Engineer: The surface this minibinder covers is an exposed strand, with neighbouring helices and loops, on a peptidase C39-like domain-containing protein from Roseobacter.

The target sequence is: MSALVRRKQLINHDPENGKFGDCYRTCVAMVMGLDPAEVPHFCDGNPDDVSGTTGLRNWLAPQGLGVFQVIYGADTPFRDVMFSLCHLSPEIPTIITGMGTRGVNHCVVAIGGEVFCDPCNGKPVKKPFTGPAEQNDEAWWWIEVIAKVPTHG

The starting binder is: MEIIYENASDEQKEEAKEVVKILLDMLSKALGPRKGYDVVVRIRNDDDTIYVAVSALNKDGKIVAQVSVPIR

Co-folded model of the target and the binder:
Amino acid sequence: MSALVRRKQLINHDPENGKFGDCYRTCVAMVMGLDPAEVPHFCDGNPDDVSGTTGLRNWLAPQGLGVFQVIYGADTPFRDVMFSLCHLSPEIPTIITGMGTRGVNHCVVAIGGEVFCDPCNGKPVKKPFTGPAEQNDEAWWWIEVIAKVPTHG
Amino acid sequence: MEIIYENASDEQKEEAKEVVKILLDMLSKALGPRKGYDVVVRIRNDDDTIYVAVSALNKDGKIVAQVSVPIR
């Protein structure tokens, strides 16, 4: 309903100084129409916190929302990921996670097969990633859509 | 299509059926015009969370695309 608004992340990633980048919660804020400060930092480096997508899912569940994940294999070029996402849902914003240009996993918001906003600078970029995201010795493109969770069947 | 159940009760299997239909539709759209992949459905209960995933596999058994959602 509301127009999608570009947001800049509040925390630049600098773990040597105890700062963990908040691109993920900032992307969540954009797709939900919220200010980034209203969204928990799911990747804050605190070992006592439930982090990442699990943390997001737990925060969304009381709101009747969930996270649909789409992954594409590492052999899929980014342009083909974006082309396929345009066919999946050209009007729904998605959060895409890949390997950022600084060598750590990074996420952006995309809509209509185009990057809408890279939270690093609050602007669209053409080449936000050097490759798919890496976790647990595996590499994939991760795409997340926040939507109402289907109830029972 | 292969369906794999992991720790799912009969009630959880029934609960997952409609989600599987939605995820299969999403997988088809995520593949776009690409066809000829094997499809695997996985329904896993992990500590009272039901994870439903549908995967498209190439001939080497590698995931080309997957759509998943946890349901409670």

How do they meet?

Analyst: The binder's fourth strand pairs with the target's strand, with backbone hydrogen bonds from binder Val64, Gln66 and Ser68 to target Gly73, Ile71 and Gln69, respectively. Its first helix covers target Phe68, Tyr72 and Leu88. All structures and binding effects here, however plausible, are computed rather than measured.

Engineer: Is the design with binder edits Glu14→Asp and Glu18→Asp predicted to bind better?

Analyst: No, it is predicted comparable, so the starting design remains the parent sequence, the one we build on. Neither glutamate, both in the first helix, holds a lasting contact, and Asp18 only grazes target His152 and Gly153. Binder Tyr51 takes over from Pro70 against target Arg57. Shortening these peripheral acids seems to matter little.

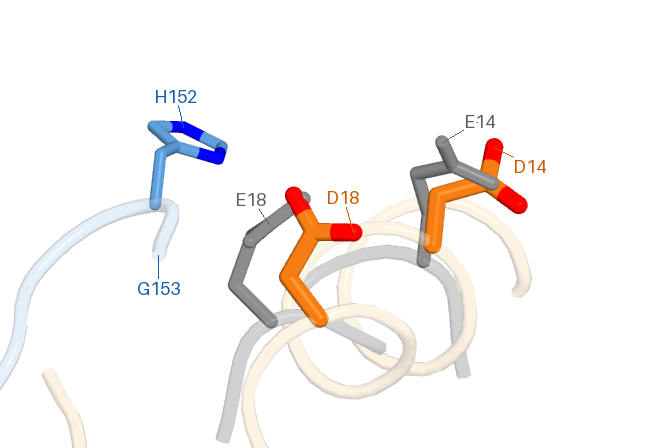
Glu14→Asp and Glu18→Asp near target His152 and Gly153, with old side chains gray, new ones orange and target residues blue. In every panel, a dashed line is a polar contact in that particular model; the description keeps to bonds found in a majority of the models.

Engineer: Would Glu18→Gln with Arg72→Lys bind any differently from the parent sequence?

Analyst: Essentially no differently, by prediction. Neither helix position 18 nor the binder's terminal residue 72 engages the target steadily before or after, which probably explains why losing one charge and reshaping another goes unnoticed.

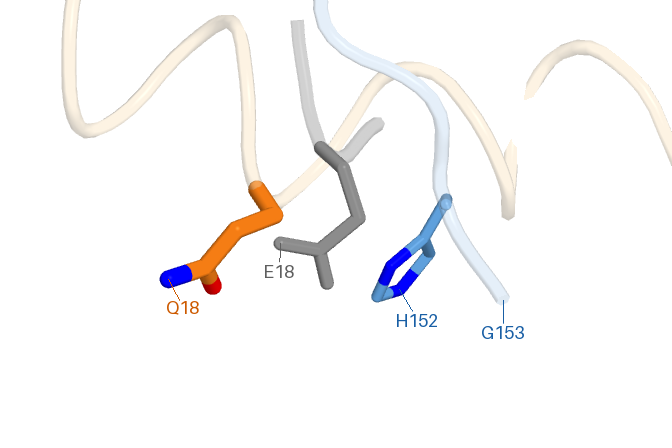
Glu18→Gln with target His152 and Gly153.

Engineer: Briefly: Tyr51→Leu plus Ala65→Glu, and binding?

Analyst: They severely impair predicted binding. Tyr51, in the binder's third strand, brushes target Arg57, while Ala65, in the pairing strand, sits against target Tyr72. The variant cannot be placed reliably, so its contacts are unknown. Burying a carboxylate beside that ring could be costly, though the leucine may share the blame.

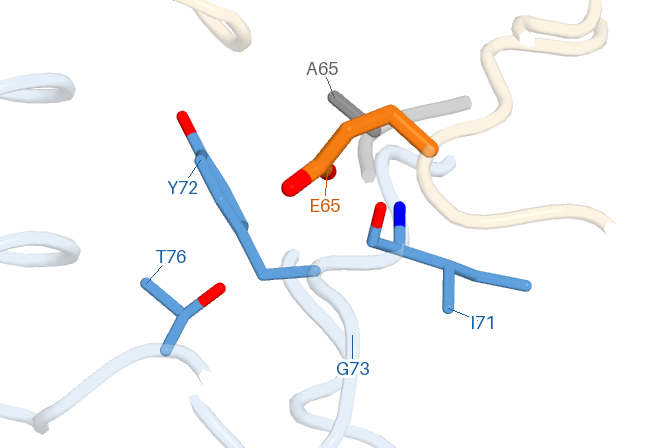
Ala65→Glu with target Ile71, Tyr72, Gly73 and Thr76.

Engineer: Would Lys29→Tyr and Ala30→Ser disrupt binding?

Analyst: Yes, predicted binding weakens. In the parent's helix, Lys29 lies against target Leu88, and Ala30 meets target Tyr72 through both its methyl group and a backbone hydrogen bond. No dependable arrangement emerges for the variant. A rigid ring or a new hydroxyl might suit this greasy patch poorly, but their effects cannot be separated.

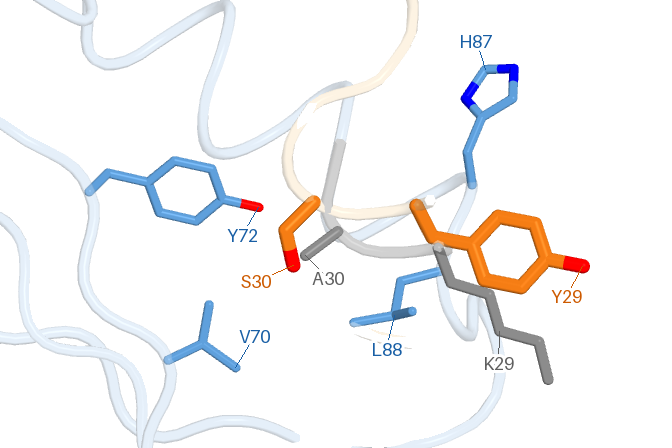
Lys29→Tyr and Ala30→Ser with target Val70, Tyr72, His87 and Leu88.

Engineer: Do Lys29→Arg and Arg72→Pro make a better binder?

Analyst: No, the prediction is no different. Arg29 rests on target Leu88 as lysine does, plausibly because both offer a flexible hydrocarbon stem. Pro72 adds only a faint touch on target Val149.

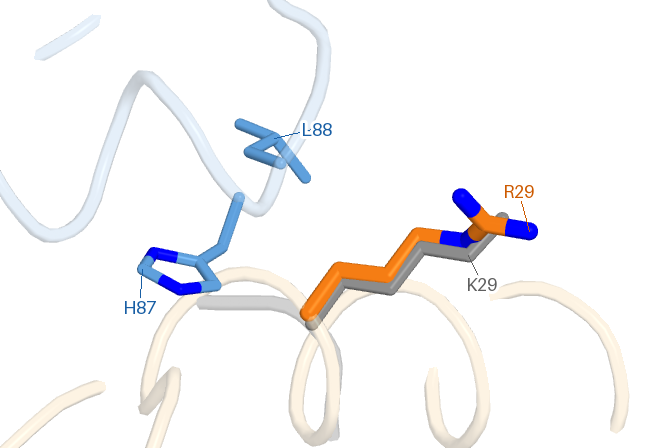
Lys29→Arg with target His87 and Leu88.

Engineer: Which way do Met26→Trp and Lys29→Ile shift affinity?

Analyst: Neither way; predicted affinity is about unchanged. In the binder's helix, Trp26 keeps methionine's contacts with target Phe68 and Leu88, and Ile29 reaches target His87 as well as Leu88. Binder Val67 gains target Phe68, while Pro70 loses target Arg57. Position 29 apparently needs no positive charge, and the added hydrophobic bulk brings no net benefit.

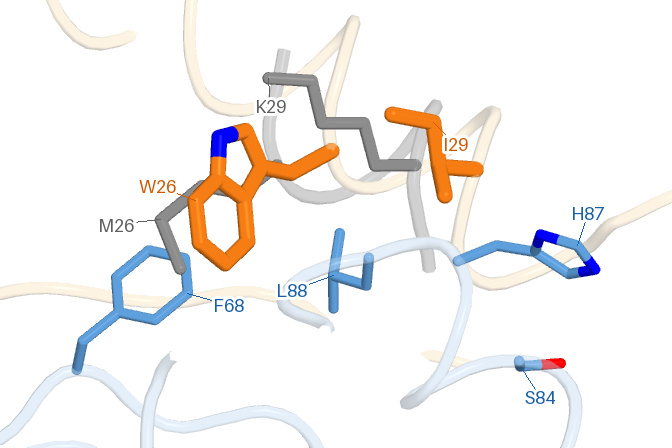
Met26→Trp and Lys29→Ile with target Phe68, Ser84, His87 and Leu88.

Engineer: Is the Lys29→Glu, Gln66→Glu design predicted to be the better binder?

Analyst: No, it is predicted worse, with an uncertain placement. The parent's Lys29 covers target Leu88, and its Gln66 both touches target Ile71 and pairs with its backbone. Glutamate could keep that backbone bond, so I suspect the cost comes from negative charge beside one or both nonpolar residues.

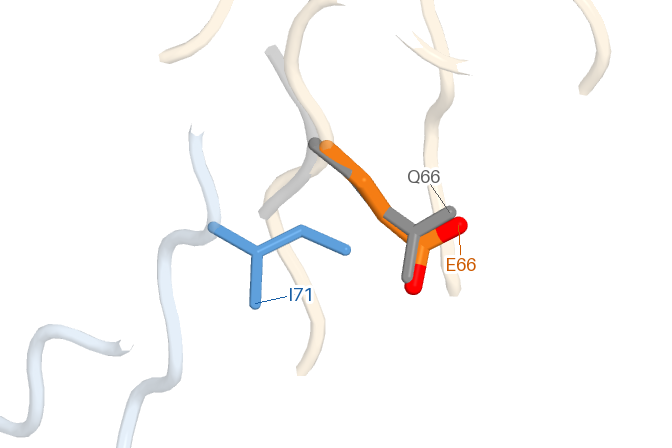
Gln66→Glu with target Ile71.

Engineer: Would Glu18→Phe with Ala30→Glu bind any differently?

Analyst: Yes, far more weakly in the prediction, which settles on no trustworthy complex. Binder position 18 has no regular partner and has tolerated other edits, whereas Ala30 nestles against target Tyr72. An acid in that largely hydrophobic spot is the likelier culprit, although the phenylalanine is not cleared.

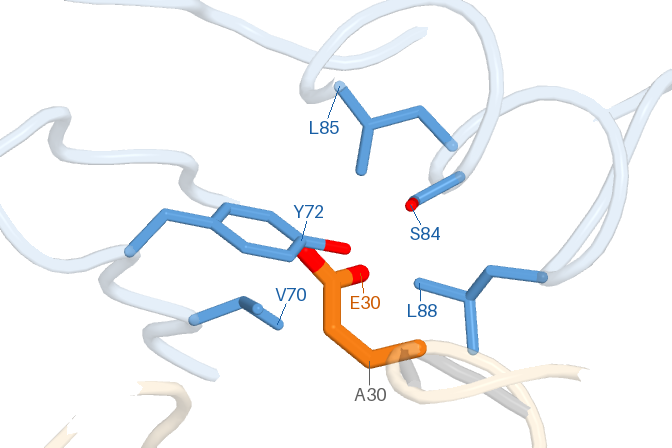
Ala30→Glu, with the variant laid onto the parent's pose, beside target Val70, Tyr72, Ser84, Leu85 and Leu88.

Engineer: Briefly: Ala65→Ile plus Arg72→Val, and binding?

Analyst: They improve predicted binding, and this design becomes the parent sequence. Ile65 keeps alanine's contact with target Tyr72, offering more nonpolar surface and a branched shape that favors strands. Val72 skims target Val149, Pro150 and His152, where arginine has no stable contact. The gain comes despite losing binder Ala30's hydrogen bond to target Tyr72 and Pro70's contact with target Arg57. Ile65 is a plausible source, but neither edit appears alone.

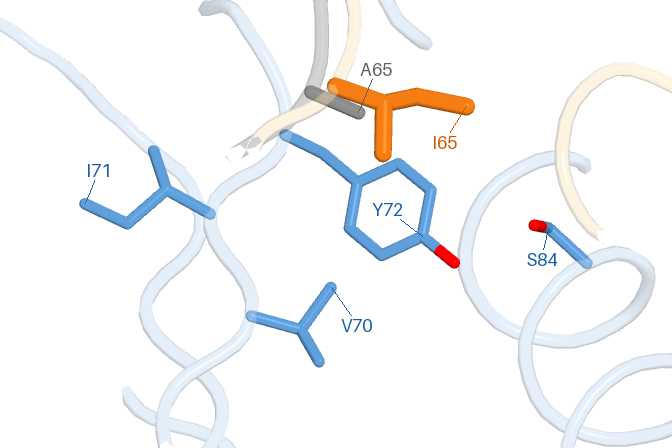
Ala65→Ile with target Val70, Ile71, Tyr72 and Ser84.

Engineer: Would Glu15→Asn and Gln66→Arg disrupt binding?

Analyst: No, predicted binding looks undisturbed, and the parent sequence stays. On the helix, Asn15 settles against target His152, where glutamate only grazes target Gly153. Arg66 preserves the backbone bond to target Ile71, leans on that residue and adds a hydrogen bond to target Gln69. These extra contacts yield no evident advantage.

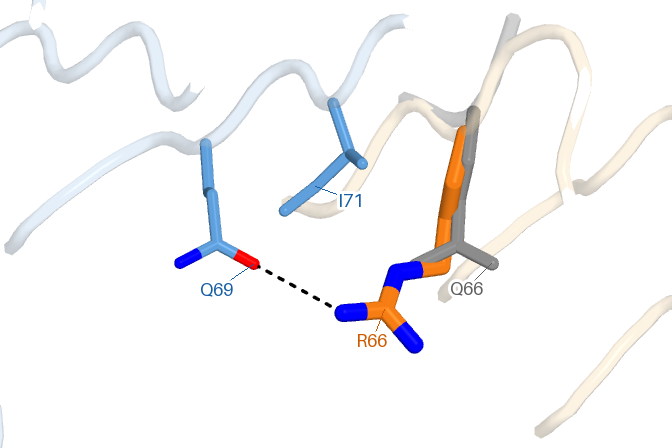
Gln66→Arg with target Gln69 and Ile71.

Engineer: Do Gln66→Phe and Val72→Ile make a better binder?

Analyst: No, a much worse one by prediction, with no credible binding geometry. The parent's Gln66 pairs with target Ile71, and its Val72 lightly meets the target loop around Pro150. Since the binder's terminus has accepted varied residues, I suspect the ring at 66, which may fit less easily than flexible glutamine or arginine.

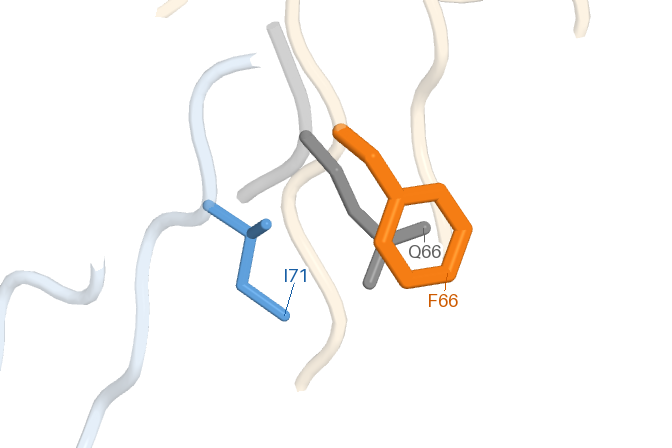
Gln66→Phe with target Ile71.

Engineer: Which way do Tyr51→Trp and Ile63→Thr shift affinity?

Analyst: Sharply downward, the prediction says. In the parent, Tyr51 lies against target Arg57, and Ile63, in the loop before the pairing strand, brushes target Ile71 and Gly73. The variant's position is unresolved. Changing the ring's shape or losing nonpolar cover could matter, but such modest contacts do not readily explain so large a drop.

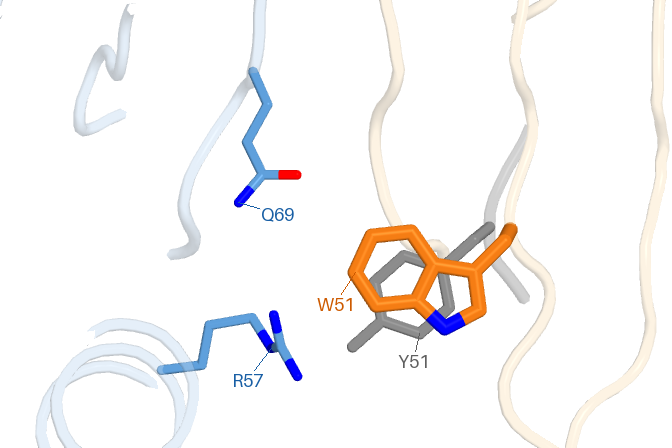
Tyr51→Trp with target Arg57 and Gln69.

Engineer: Is the Ile65→Leu, Gln66→Glu design predicted to be the better binder?

Analyst: No, it is predicted far worse and lacks a reliable fit. These edits alter the residues facing target Tyr72 and pairing with target Ile71. Leucine is hydrophobic but branches differently and favors strands less than isoleucine. Glu66 now features in two weakened designs, which makes it suspect, though it always has a companion edit.

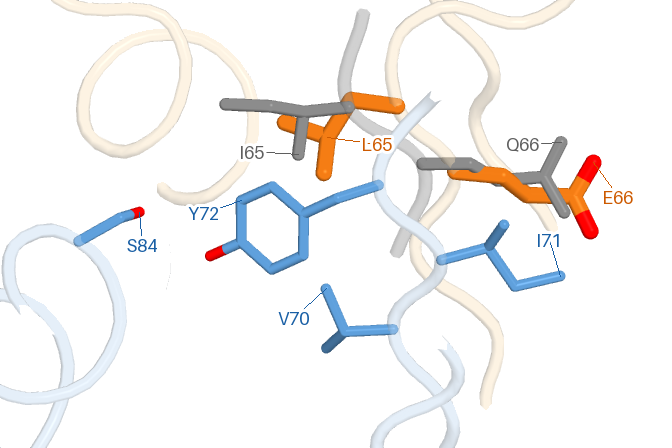
Ile65→Leu and Gln66→Glu with target Val70, Ile71, Tyr72 and Ser84.

Engineer: Would Thr49→Ile with Val69→Glu bind any differently?

Analyst: Yes, more weakly by prediction, and the way it binds is unclear. Thr49, in the binder's third strand, makes no persistent contact, but Val69 in the pairing strand presses against target Phe68. Trading that hydrophobic partner for a charge is the more likely cause.

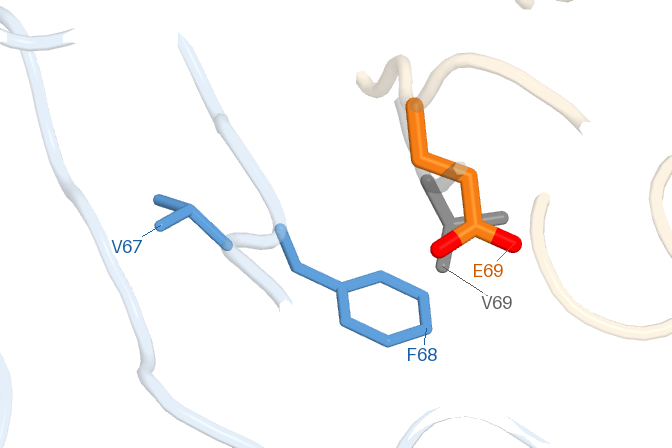
Val69→Glu with target Val67 and Phe68.

Engineer: Briefly: Ala30→Lys plus Val67→Tyr, and binding?

Analyst: No appreciable predicted effect. Lys30 grazes target Tyr72 as well as the Ser84 that alanine brushes, so a long side chain can fit here. Tyr67 keeps valine's contact with target Val70 and adds target Phe68. Binder Lys62 gains a salt bridge to target Glu138, and binder Ile63 and Ile65 reach target Trp140 and Val70, respectively, while Met26 loses target Leu88. These changes may offset one another, and neither edit is kept.

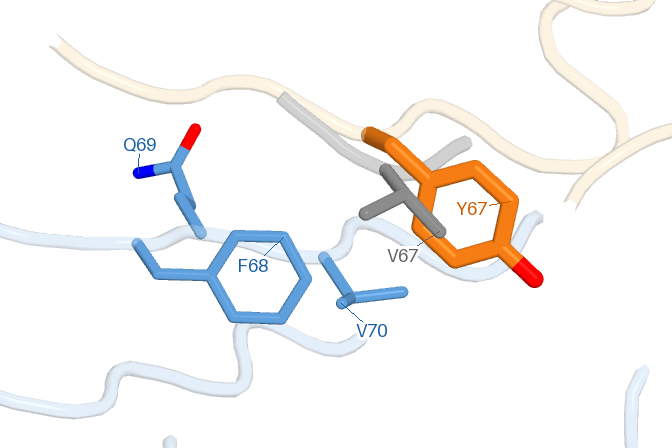
Val67→Tyr with target Phe68, Gln69 and Val70.

Engineer: Would Ser68→Leu and Ile71→Met disrupt binding?

Analyst: Yes, predicted binding is badly disrupted, leaving no convincing complex. Both sit in the binder's pairing strand, where Ser68 bonds to the backbone of target Gln69 and Ile71 lightly touches target Val149. Leucine may crowd the pairing, or methionine may support the strand less well than isoleucine.

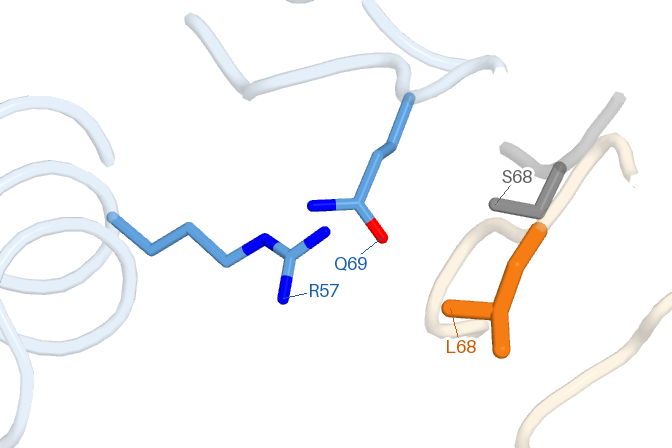
Ser68→Leu with target Arg57 and Gln69.

Engineer: Do Pro70→His and Val72→Gln make a better binder?

Analyst: Yes, a far better one by prediction, and both edits are kept. The parent's Pro70 only skims target Val67 and Val149, whereas His70 lies against target Arg57. Gln72 leaves the target loop around Pro150 and grazes target Ala61. Binder Ile22 and Ile71 now settle on target Pro150 and Val149, respectively. Replacing proline restores a backbone NH and may let the strand's end sit better, although the glutamine could contribute too.

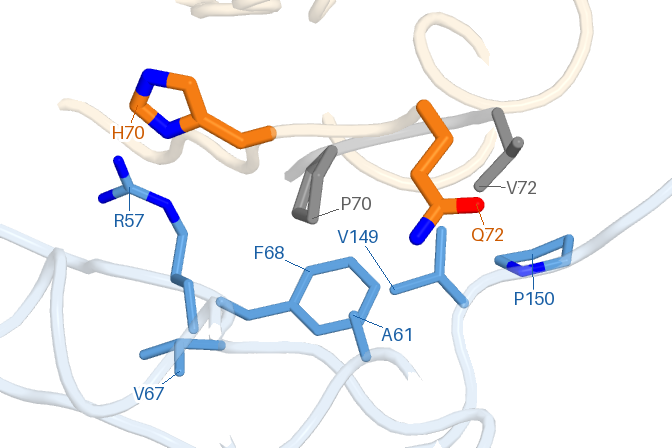
Pro70→His and Val72→Gln with target Arg57, Ala61, Val67, Phe68, Val149 and Pro150.

Engineer: Which design is best overall?

Analyst: That one, with Ile65, His70 and Gln72 differing from the start. It is predicted to bind far better than the starting design, through a confidently modelled interface.

Its sequence is: MEIIYENASDEQKEEAKEVVKILLDMLSKALGPRKGYDVVVRIRNDDDTIYVAVSALNKDGKIVIQVSVHIQ

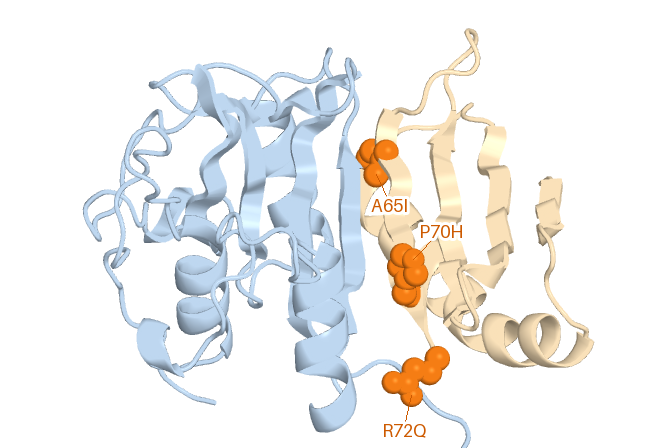
The whole final complex, with the target pale blue, the binder pale orange and side chains that differ from the start as orange spheres.

Engineer: What does this target want from a binder?

Analyst: The predictions favor a strand whose backbone at 64, 66 and 68 pairs with target Gly73, Ile71 and Gln69. Along it, they favor hydrophobic residues, with binder Ile65 on target Tyr72, Val67 on target Val70, Val69 on target Phe68 and Ile71 on target Val149. They also favor histidine at 70 beside target Arg57, small serine at 68, and glutamine or arginine at 66.

On the binder's helix, they favor nonpolar cover from Ile22 on target Pro150, and from Leu23 and Met26 around target Phe68 and Leu88. Lysine, arginine and isoleucine all appear acceptable at 29, while the changes at 14 and 15 seem to matter little.

They disfavor designs with glutamate at binder positions 29, 30, 65, 66 or 69, phenylalanine at 66, leucine at 65 or 68, or replacements for Tyr51. Because the edits come in pairs, these are cautions about combinations more than verdicts on single residues.